Researcher: The target is a DUF5655 domain-containing protein from Oscillospiraceae.

Target sequence: MTAQVLEFLGGNPGRTALFEAMERVISELGDCELSVAKTQISWGNPFKFAFLSNPPRSLVRQGRAEDCLLLSFGLDHREEHPRIAAAANPYPDRWTHHVVLAEPGDIDETVKNWLECGYIFAKLKKRRR

Starting minibinder: GIEKIKKILKEAAKEGDIEKADKLLKNESVKDIKKAGEELIKENPDDDELIFQINIILFEIAN

Co-folded model of the target and the binder:
């Protein structure tokens, strides 16, 4: 785990457990590259297909936002599921979905399947710039 | 410059208009767009809705 990832997690054990669970799932998808910024951690190959960030309070229904991570991923369709806290449609063929992760068990088969779909969709993506 | 990009990103974030930001920034480099977004986040650390929207814009147009 790099120093930049540790800085993003802020020494929070719950957020660290969430990141470690995500890394296990991501490692099963195939080759990809982790990128770290101050407020997000993203994965791509070469286009980013998913990222972790801090959830806005408006999306966190239980517990503290500071103990959660927000998973975001892009699909070519709108996924309808009670776990999706928000979705945006920036382009006709693209939907960005957001899921609040509060505990490692939230990274389950449903999330794994979404990440796999997002990984495949991102490989078909065309560079906009 | 970076300040022009920051203005566009901030307005797009407030409006939720990612496609408009993409068009207005089409000649800007990915590196500069990322830098501008990161600076906006650093300057507004308590504005969680802005940070949320900036992260989406960067994911969509500066990937």

Modeller: All structures and binding outcomes here are computed, not measured.

Researcher: Is the p.Leu25Thr/p.Asp48Leu/p.Phe59Leu binder a weaker or stronger partner for the target?

Modeller: Weaker, the prediction says. In the starting design, Leu25 makes a backbone hydrogen bond to target Arg129, Asp48 hydrogen-bonds to target Arg57's backbone, and Phe59 lies against target Lys48, Phe49, Ala50, Phe51 and Thr96. The variant has no reliable placement, and no single swap can be blamed. The starting design remains the parent, the best so far.

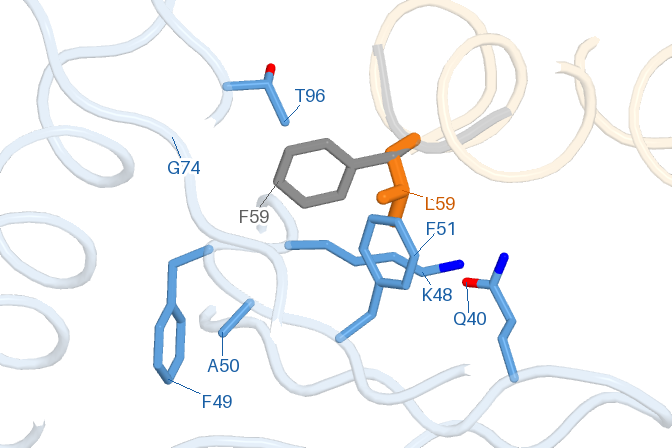
Binder p.Phe59Leu overlaid on the earlier pose near target Lys48, Phe49 and Phe51, with the old side chain gray, the new orange and target residues blue. Dashes in these pictures mark polar contacts in a single prediction; only those that persist from model to model count as bonds in the text.

Researcher: How should p.Glu60Leu rank against the parent?

Modeller: About level in predicted binding. Glu60 touches target Pro90, forms a salt bridge with target Arg94 and hydrogen-bonds to target Thr96. With leucine the binder sits differently, and this position meets target Pro56 instead. The parent stays.

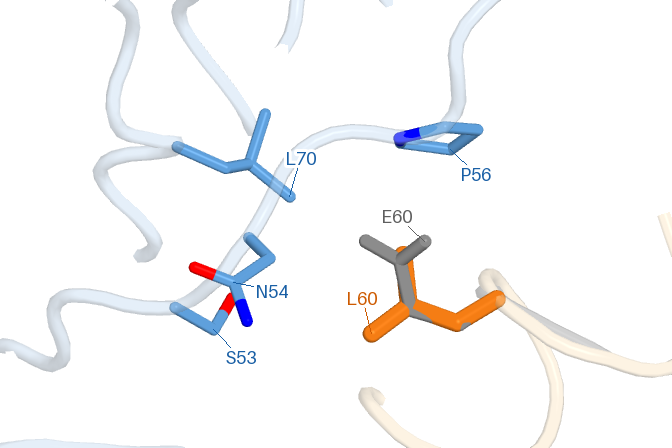
Binder p.Glu60Leu near target Pro56 and Leu70, with the old binder overlaid on the new pose.

Researcher: Would p.Glu28Arg/p.Ile51Leu/p.Asn63Gln hurt the binder's grip?

Modeller: Yes, it is expected to weaken binding. Glu28 only grazes target Arg129, but Ile51 rests on target Thr39, and Asn63 sits against target Phe47 and Lys48, hydrogen-bonding to the lysine's backbone. No dependable pose emerges to show which swap matters, and all are dropped.

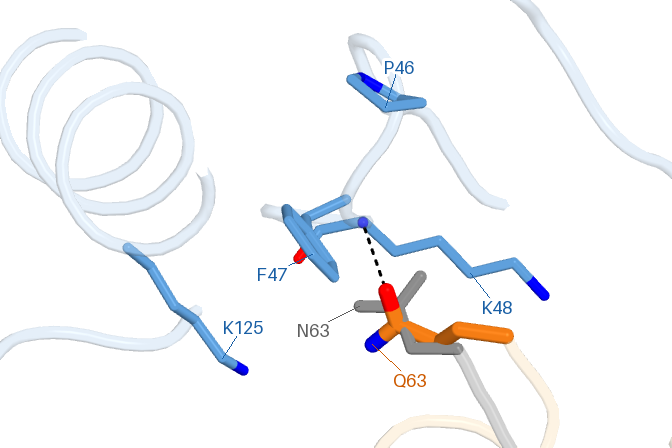
Binder p.Asn63Gln near target Phe47, Lys48 and Lys125.

Researcher: Is p.Asn55His worse at binding than the parent?

Modeller: Yes, it is predicted to be worse. Asn55, in the binder's fourth helix, hydrogen-bonds to target Thr39 and Gln40 and touches target Phe51. The variant's placement is uncertain, but a bulkier ring may be unable to reproduce the small amide's bonding geometry. Asn55 stays.

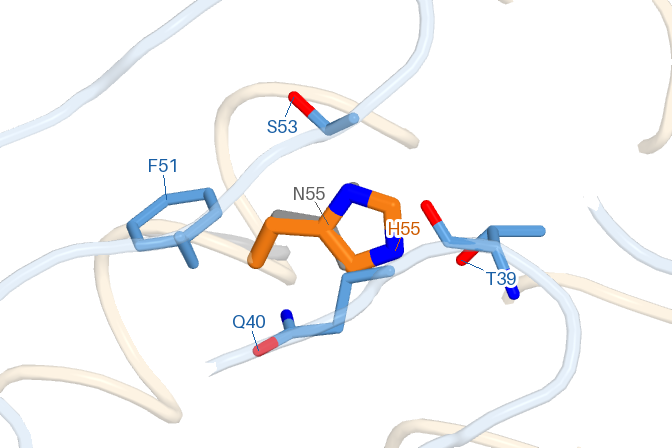
Binder p.Asn55His overlaid on the earlier pose near target Thr39, Gln40 and Phe51.

Researcher: Would p.Glu28Asp hurt how this binder sticks?

Modeller: No, it is predicted to help greatly, and it becomes the parent. Either acid in this binder loop only brushes target Arg129, so the contacts don't explain the gain. Aspartate often stabilizes turns, which might matter here.

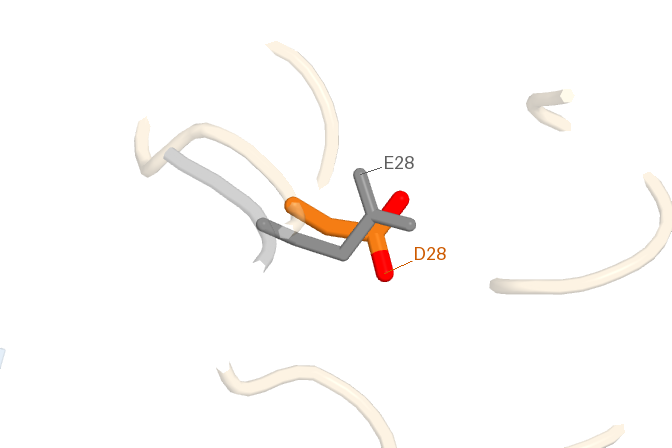
Binder p.Glu28Asp, with no target residue close enough to show.

Researcher: Does p.Asp48Phe make a weaker or stronger partner?

Modeller: Much weaker, it appears from the modelling, so it is discarded. Asp48 leans on target Pro56 and hydrogen-bonds to target Arg57's backbone. A phenyl ring cannot make that bond, a plausible reason why the variant finds no convincing pose.

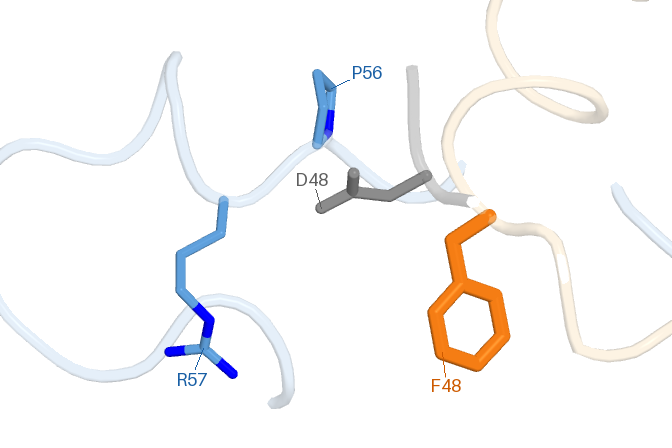
Binder p.Asp48Phe near target Pro56 and Arg57.

Researcher: Where does p.Asp48Gln/p.Ile56Gln/p.Phe59Met rank?

Modeller: Far below the parent in predicted binding. Gln48 keeps the bond to target Arg57, and Gln56 touches target His98 as isoleucine does. Met59 retains target Phe51 and reaches target Ser72, but loses target Lys48 and Phe49. Binder Asn55 also loses its bond to target Gln40. A flexible chain may cover this patch less well than a ring, though the swaps aren't separated. None is kept.

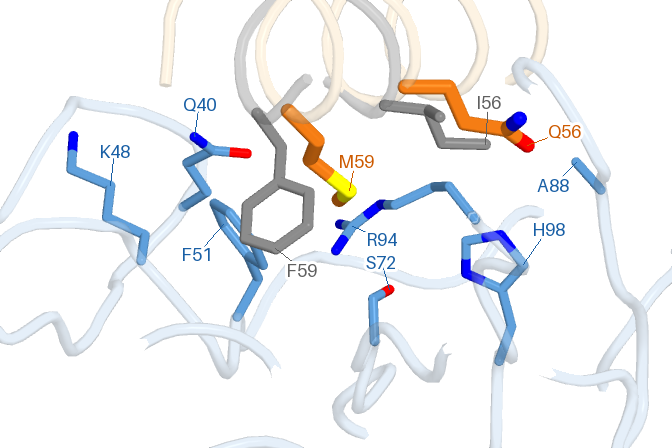
Binder p.Phe59Met/p.Ile56Gln near target Phe51, Ser72 and His98.

Researcher: Would p.Asn27Asp/p.Gly37Ala/p.Pro45Glu loosen the grip?

Modeller: No, the computed grip improves, and all three are carried forward. None of these positions steadily touches the target, before or after. Alanine may stabilize the binder's third helix better than glycine, and the new loop acids may suit the target's many basic residues, but both ideas are inferences.

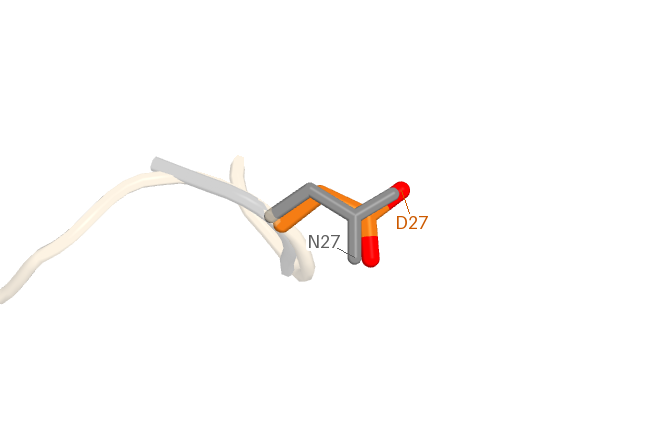
Binder p.Asn27Asp, with no target residue near enough to draw.

Researcher: Is p.Lys42Glu/p.Glu60Ala worse than that new parent?

Modeller: No, it is predicted to be better, and takes over as parent. Lys42 has no lasting target contact, whereas Glu42 lies against target Lys38 and forms a salt bridge. Ala60 gives up glutamate's links to target Arg94 and Thr96, stays on target Pro90 and gains a backbone hydrogen bond to target Tyr91. Either swap could be responsible.

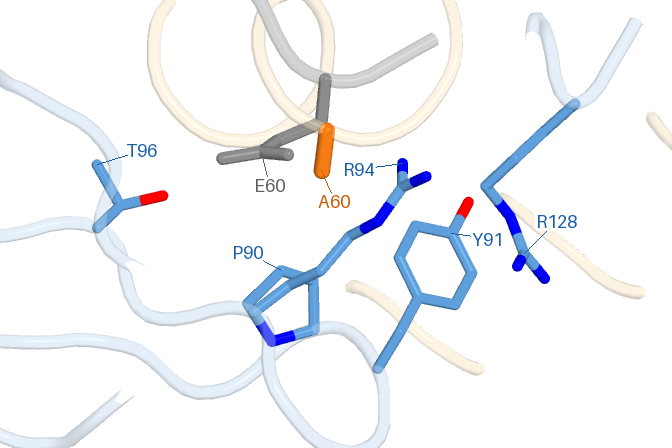
Binder p.Glu60Ala near target Pro90, Tyr91, Arg94 and Thr96.

Researcher: Would p.Glu49Leu hurt adhesion to the target?

Modeller: Yes, it is predicted to hurt badly. Glu49 hydrogen-bonds to target Ser58, while leucine merely rests on target Pro56. Other links go too: binder Lys26 to target Arg129, binder Ile41 to target Thr39, and a salt bridge the parent now has from Asp48 to target Arg57. The glutamate seems to help seat the helix, and it stays.

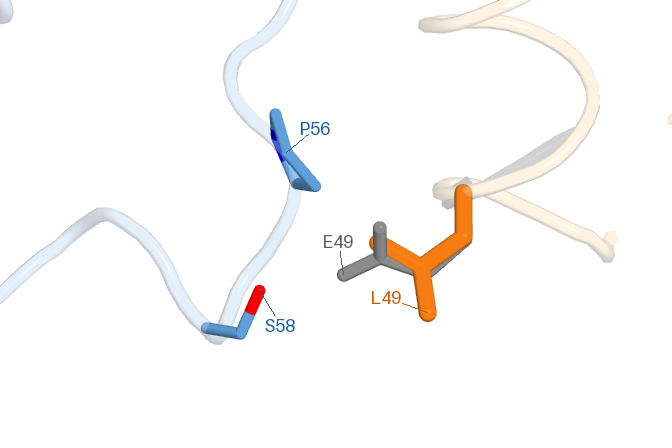
Binder p.Glu49Leu near target Pro56 and Ser58.

Researcher: Is p.Glu45Leu a weaker or stronger partner?

Modeller: Apparently neither, by prediction. In the current parent, Glu45 forms a salt bridge with target Lys38, which leucine hardly reaches. That bridge looks dispensable, perhaps because binder Glu42 pairs with the same lysine. The parent is unchanged.

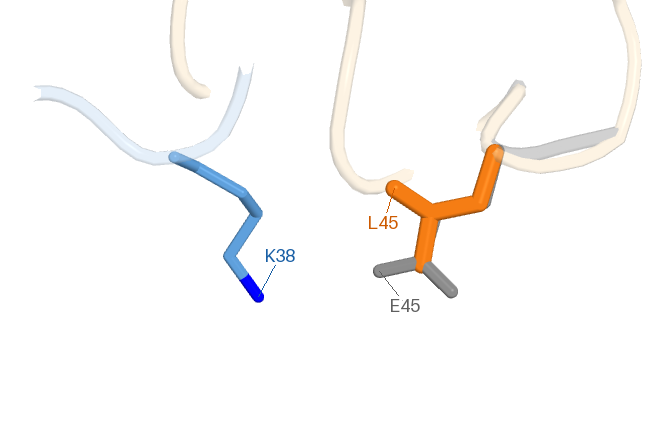
Binder p.Glu45Leu near target Lys38.

Researcher: How should p.Asp48Leu rank on its own?

Modeller: Far below the parent in modelled binding. Leucine loses the contact with target Pro56 and both the hydrogen bond and salt bridge to target Arg57. Binder Ile33 settles against target Arg129, evidently without compensating. As with phenylalanine, a nonpolar side chain seems a poor substitute, so Asp48 stays.

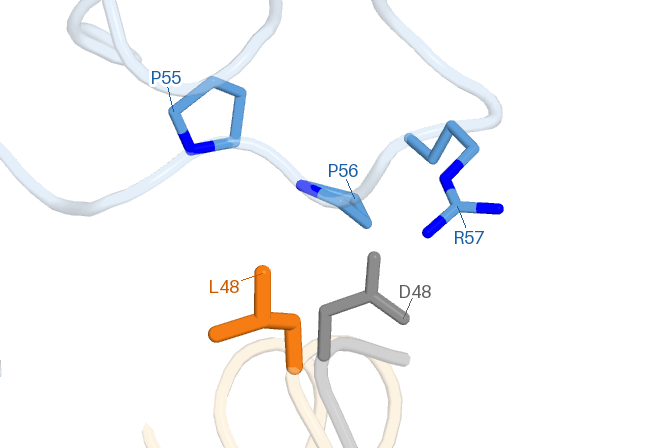
Binder p.Asp48Leu near target Pro56 and Arg57.

Researcher: Would p.Val30Pro/p.Ile41Phe/p.Glu45Asn hurt the grip?

Modeller: Yes, predicted binding falls sharply, and the set is rejected. Pro30 loses valine's contact with target Arg129, Phe41 still meets target Thr39, and Asn45 lets go of target Lys38. Binder Leu25 now leans on target Arg129, but it and Lys26 lose their backbone bonds there. Proline may distort the third helix, although the blame could be shared.

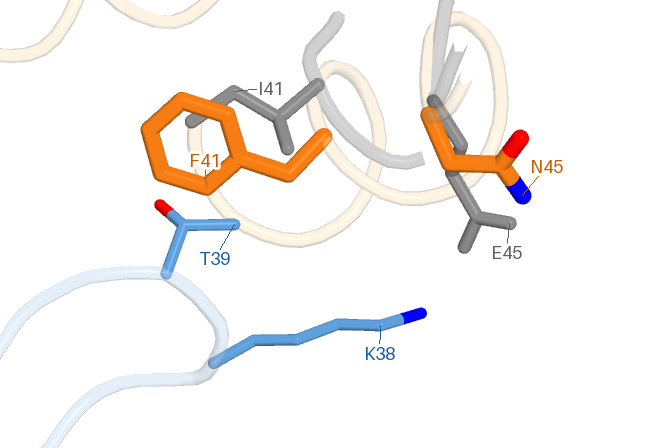
Binder p.Ile41Phe/p.Glu45Asn near target Lys38 and Thr39.

Researcher: Is p.Ile41Leu/p.Phe52Gly/p.Phe59Gln worse at binding?

Modeller: Yes, far worse in the prediction, with no trustworthy pose. In the parent, Ile41 touches target Thr39, Phe52 nestles among target Pro56, Leu59, Leu70 and His98, and Phe59 covers target Lys48, Phe49, Phe51, Phe73, Gly74 and Thr96. Removing both rings probably strips away much of the hydrophobic interface. The parent stands.

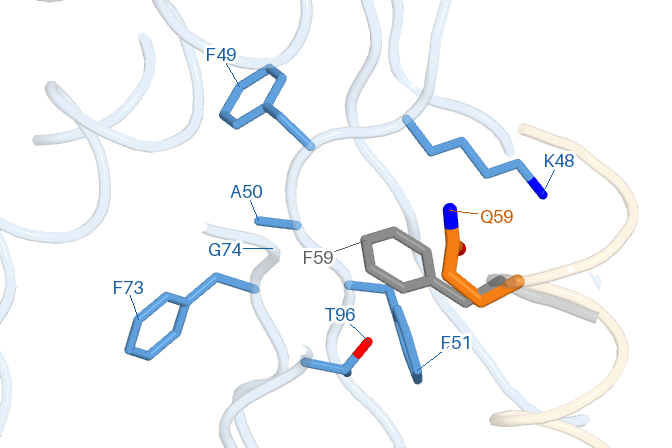
Binder p.Phe59Gln overlaid on the earlier pose near target Phe49, Phe51 and Phe73.

Researcher: Would p.Ile56Val/p.Asn63Asp hurt how it sticks?

Modeller: Yes, a large loss is predicted. The shorter Val56 only skims target His98 and Ala88. Asp63 keeps target Phe47 but trades the bond to target Lys48's backbone for salt bridges with target Arg94 and Lys125. The binder shifts, and its Leu25, Lys26 and Ile61 lose their backbone bonds to target Arg129. The new charge pairs apparently don't offset those losses, and neither swap is kept.

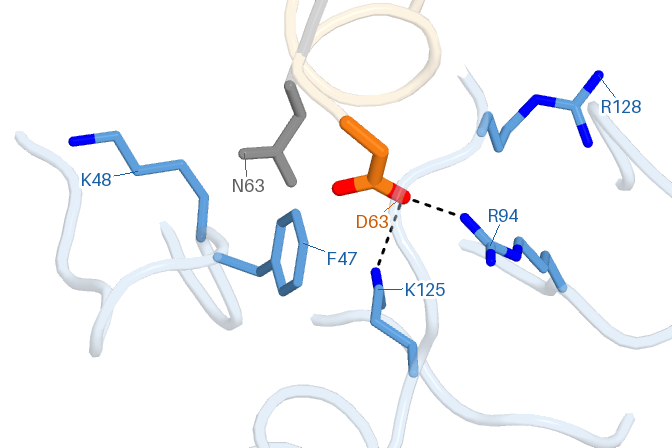
Binder p.Asn63Asp near target Phe47, Lys48, Arg94 and Lys125.

Researcher: Is p.Phe59Ile/p.Ile61Leu weaker or stronger?

Modeller: Much weaker, as computed, so the parent remains. The binder adopts another pose, with Ile59 against target Leu59, Ala86 and His98, away from the phenylalanine's patch. Leu61 lacks isoleucine's backbone bond to target Arg129. The ring may help fix the binder's orientation, though it isn't changed alone.

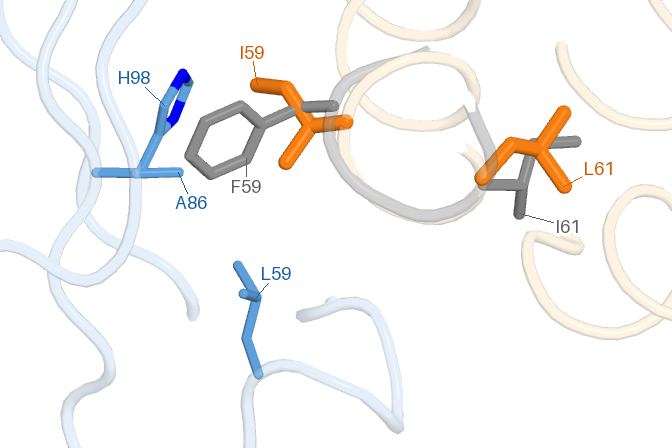
Binder p.Phe59Ile/p.Ile61Leu with target Leu59, Ala86 and His98, the old binder overlaid on the new pose.

Researcher: How does p.Val30Tyr/p.Ile33Leu/p.Glu42His rank?

Modeller: Far below the parent, by prediction. Tyr30 leaves target Arg129 and just grazes target Lys48, Leu33 loses isoleucine's faint touch on target Arg129, and His42 forfeits the salt bridge to target Lys38. Binder Asn63 picks up target Lys125, but binder Leu25 and Lys26 again lose their bonds to target Arg129. Both ends of the third helix may be less well held, and the swaps are dropped.

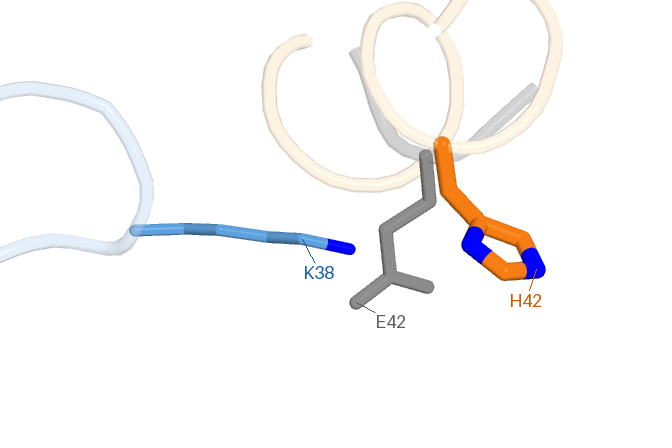
Binder p.Glu42His near target Lys38.

Researcher: Would p.Ile41Phe alone hurt the grip?

Modeller: Yes, it is expected to weaken binding greatly. The ring touches target Thr39 just as isoleucine does, yet binder Glu42 parts from target Lys38 and binder Asp48 loses its salt bridge to target Arg57. The added bulk probably nudges these pairs apart. Ile41 stays.

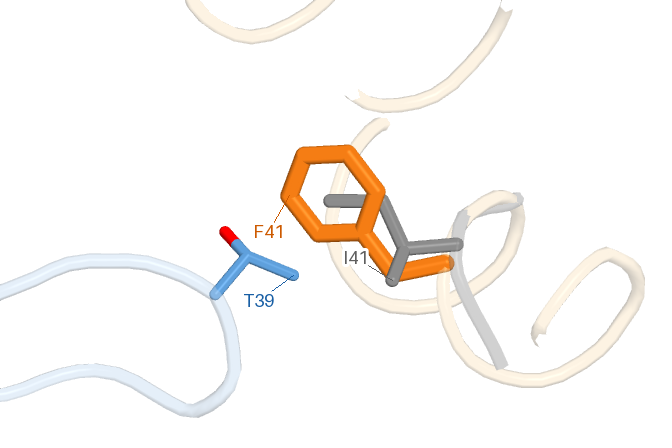
Binder p.Ile41Phe near target Thr39.

Researcher: Is p.Ile33Gln/p.Asp48Glu/p.Phe52Met worse than the parent?

Modeller: Yes, it is predicted to be far worse and is not kept. The pose changes: Gln33 makes no steady contact, Glu48 leaves target Arg57 for salt bridges with target Arg94 and Lys125, and Met52 lies on target Phe51, outside the phenylalanine's pocket. Keeping the charge and hydrophobicity at the latter two positions doesn't preserve the fit in this combination.

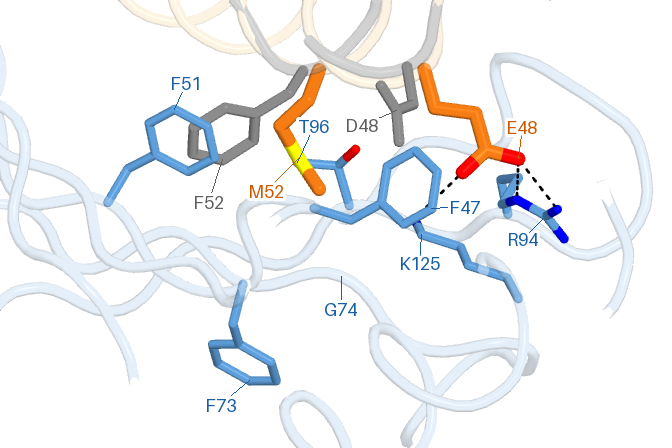
Binder p.Phe52Met/p.Asp48Glu near target Phe51, Arg94 and Lys125, with the old binder overlaid on the new pose.

Researcher: Which design is best overall?

Modeller: The one carrying p.Asn27Asp/p.Glu28Asp/p.Gly37Ala/p.Lys42Glu/p.Pro45Glu/p.Glu60Ala. Its predicted binding is far better than the starting design's, and its interface is modelled with confidence.

Final sequence: GIEKIKKILKEAAKEGDIEKADKLLKDDSVKDIKKAAEELIEENEDDDELIFQINIILFAIAN

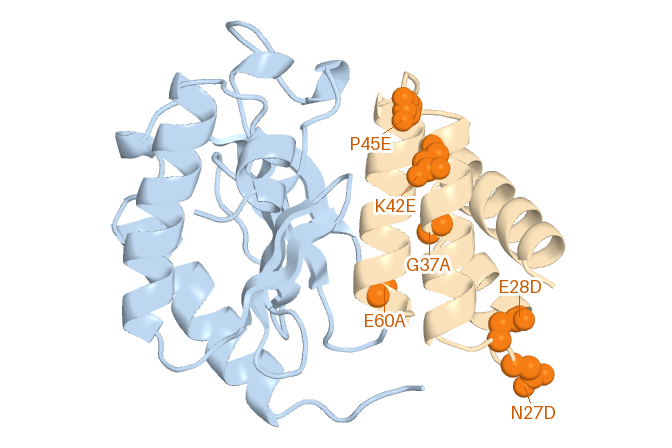
The final complex, with the target pale blue, the binder pale orange and side chains that differ from the start as orange spheres.

Researcher: What does this target want from a binder?

Modeller: The predictions favor a fourth helix with aromatic Phe52 in the pocket around target Leu70 and His98, and Phe59 across target Phe49 and Phe51, although those rings are only replaced alongside other swaps. They favor precise polar partners around that core: binder Asp48 for target Arg57, Glu49 for target Ser58, and Asn55 for target Thr39 and Gln40. The best design also keeps binder Ile56 on target His98, Asn63 at target Lys48's backbone, and Val30 and several backbone bonds at target Arg129.

At the edges, they favor binder Asp28, for reasons the contacts leave open, a compact Ile41, and probably an acid at binder position 42 facing target Lys38. Binder positions 45 and 60 are more tolerant. They argue against nonpolar residues at binder positions 48 and 49, rings at 41 and 55, and combinations that gain salt bridges while displacing the binder from its pose.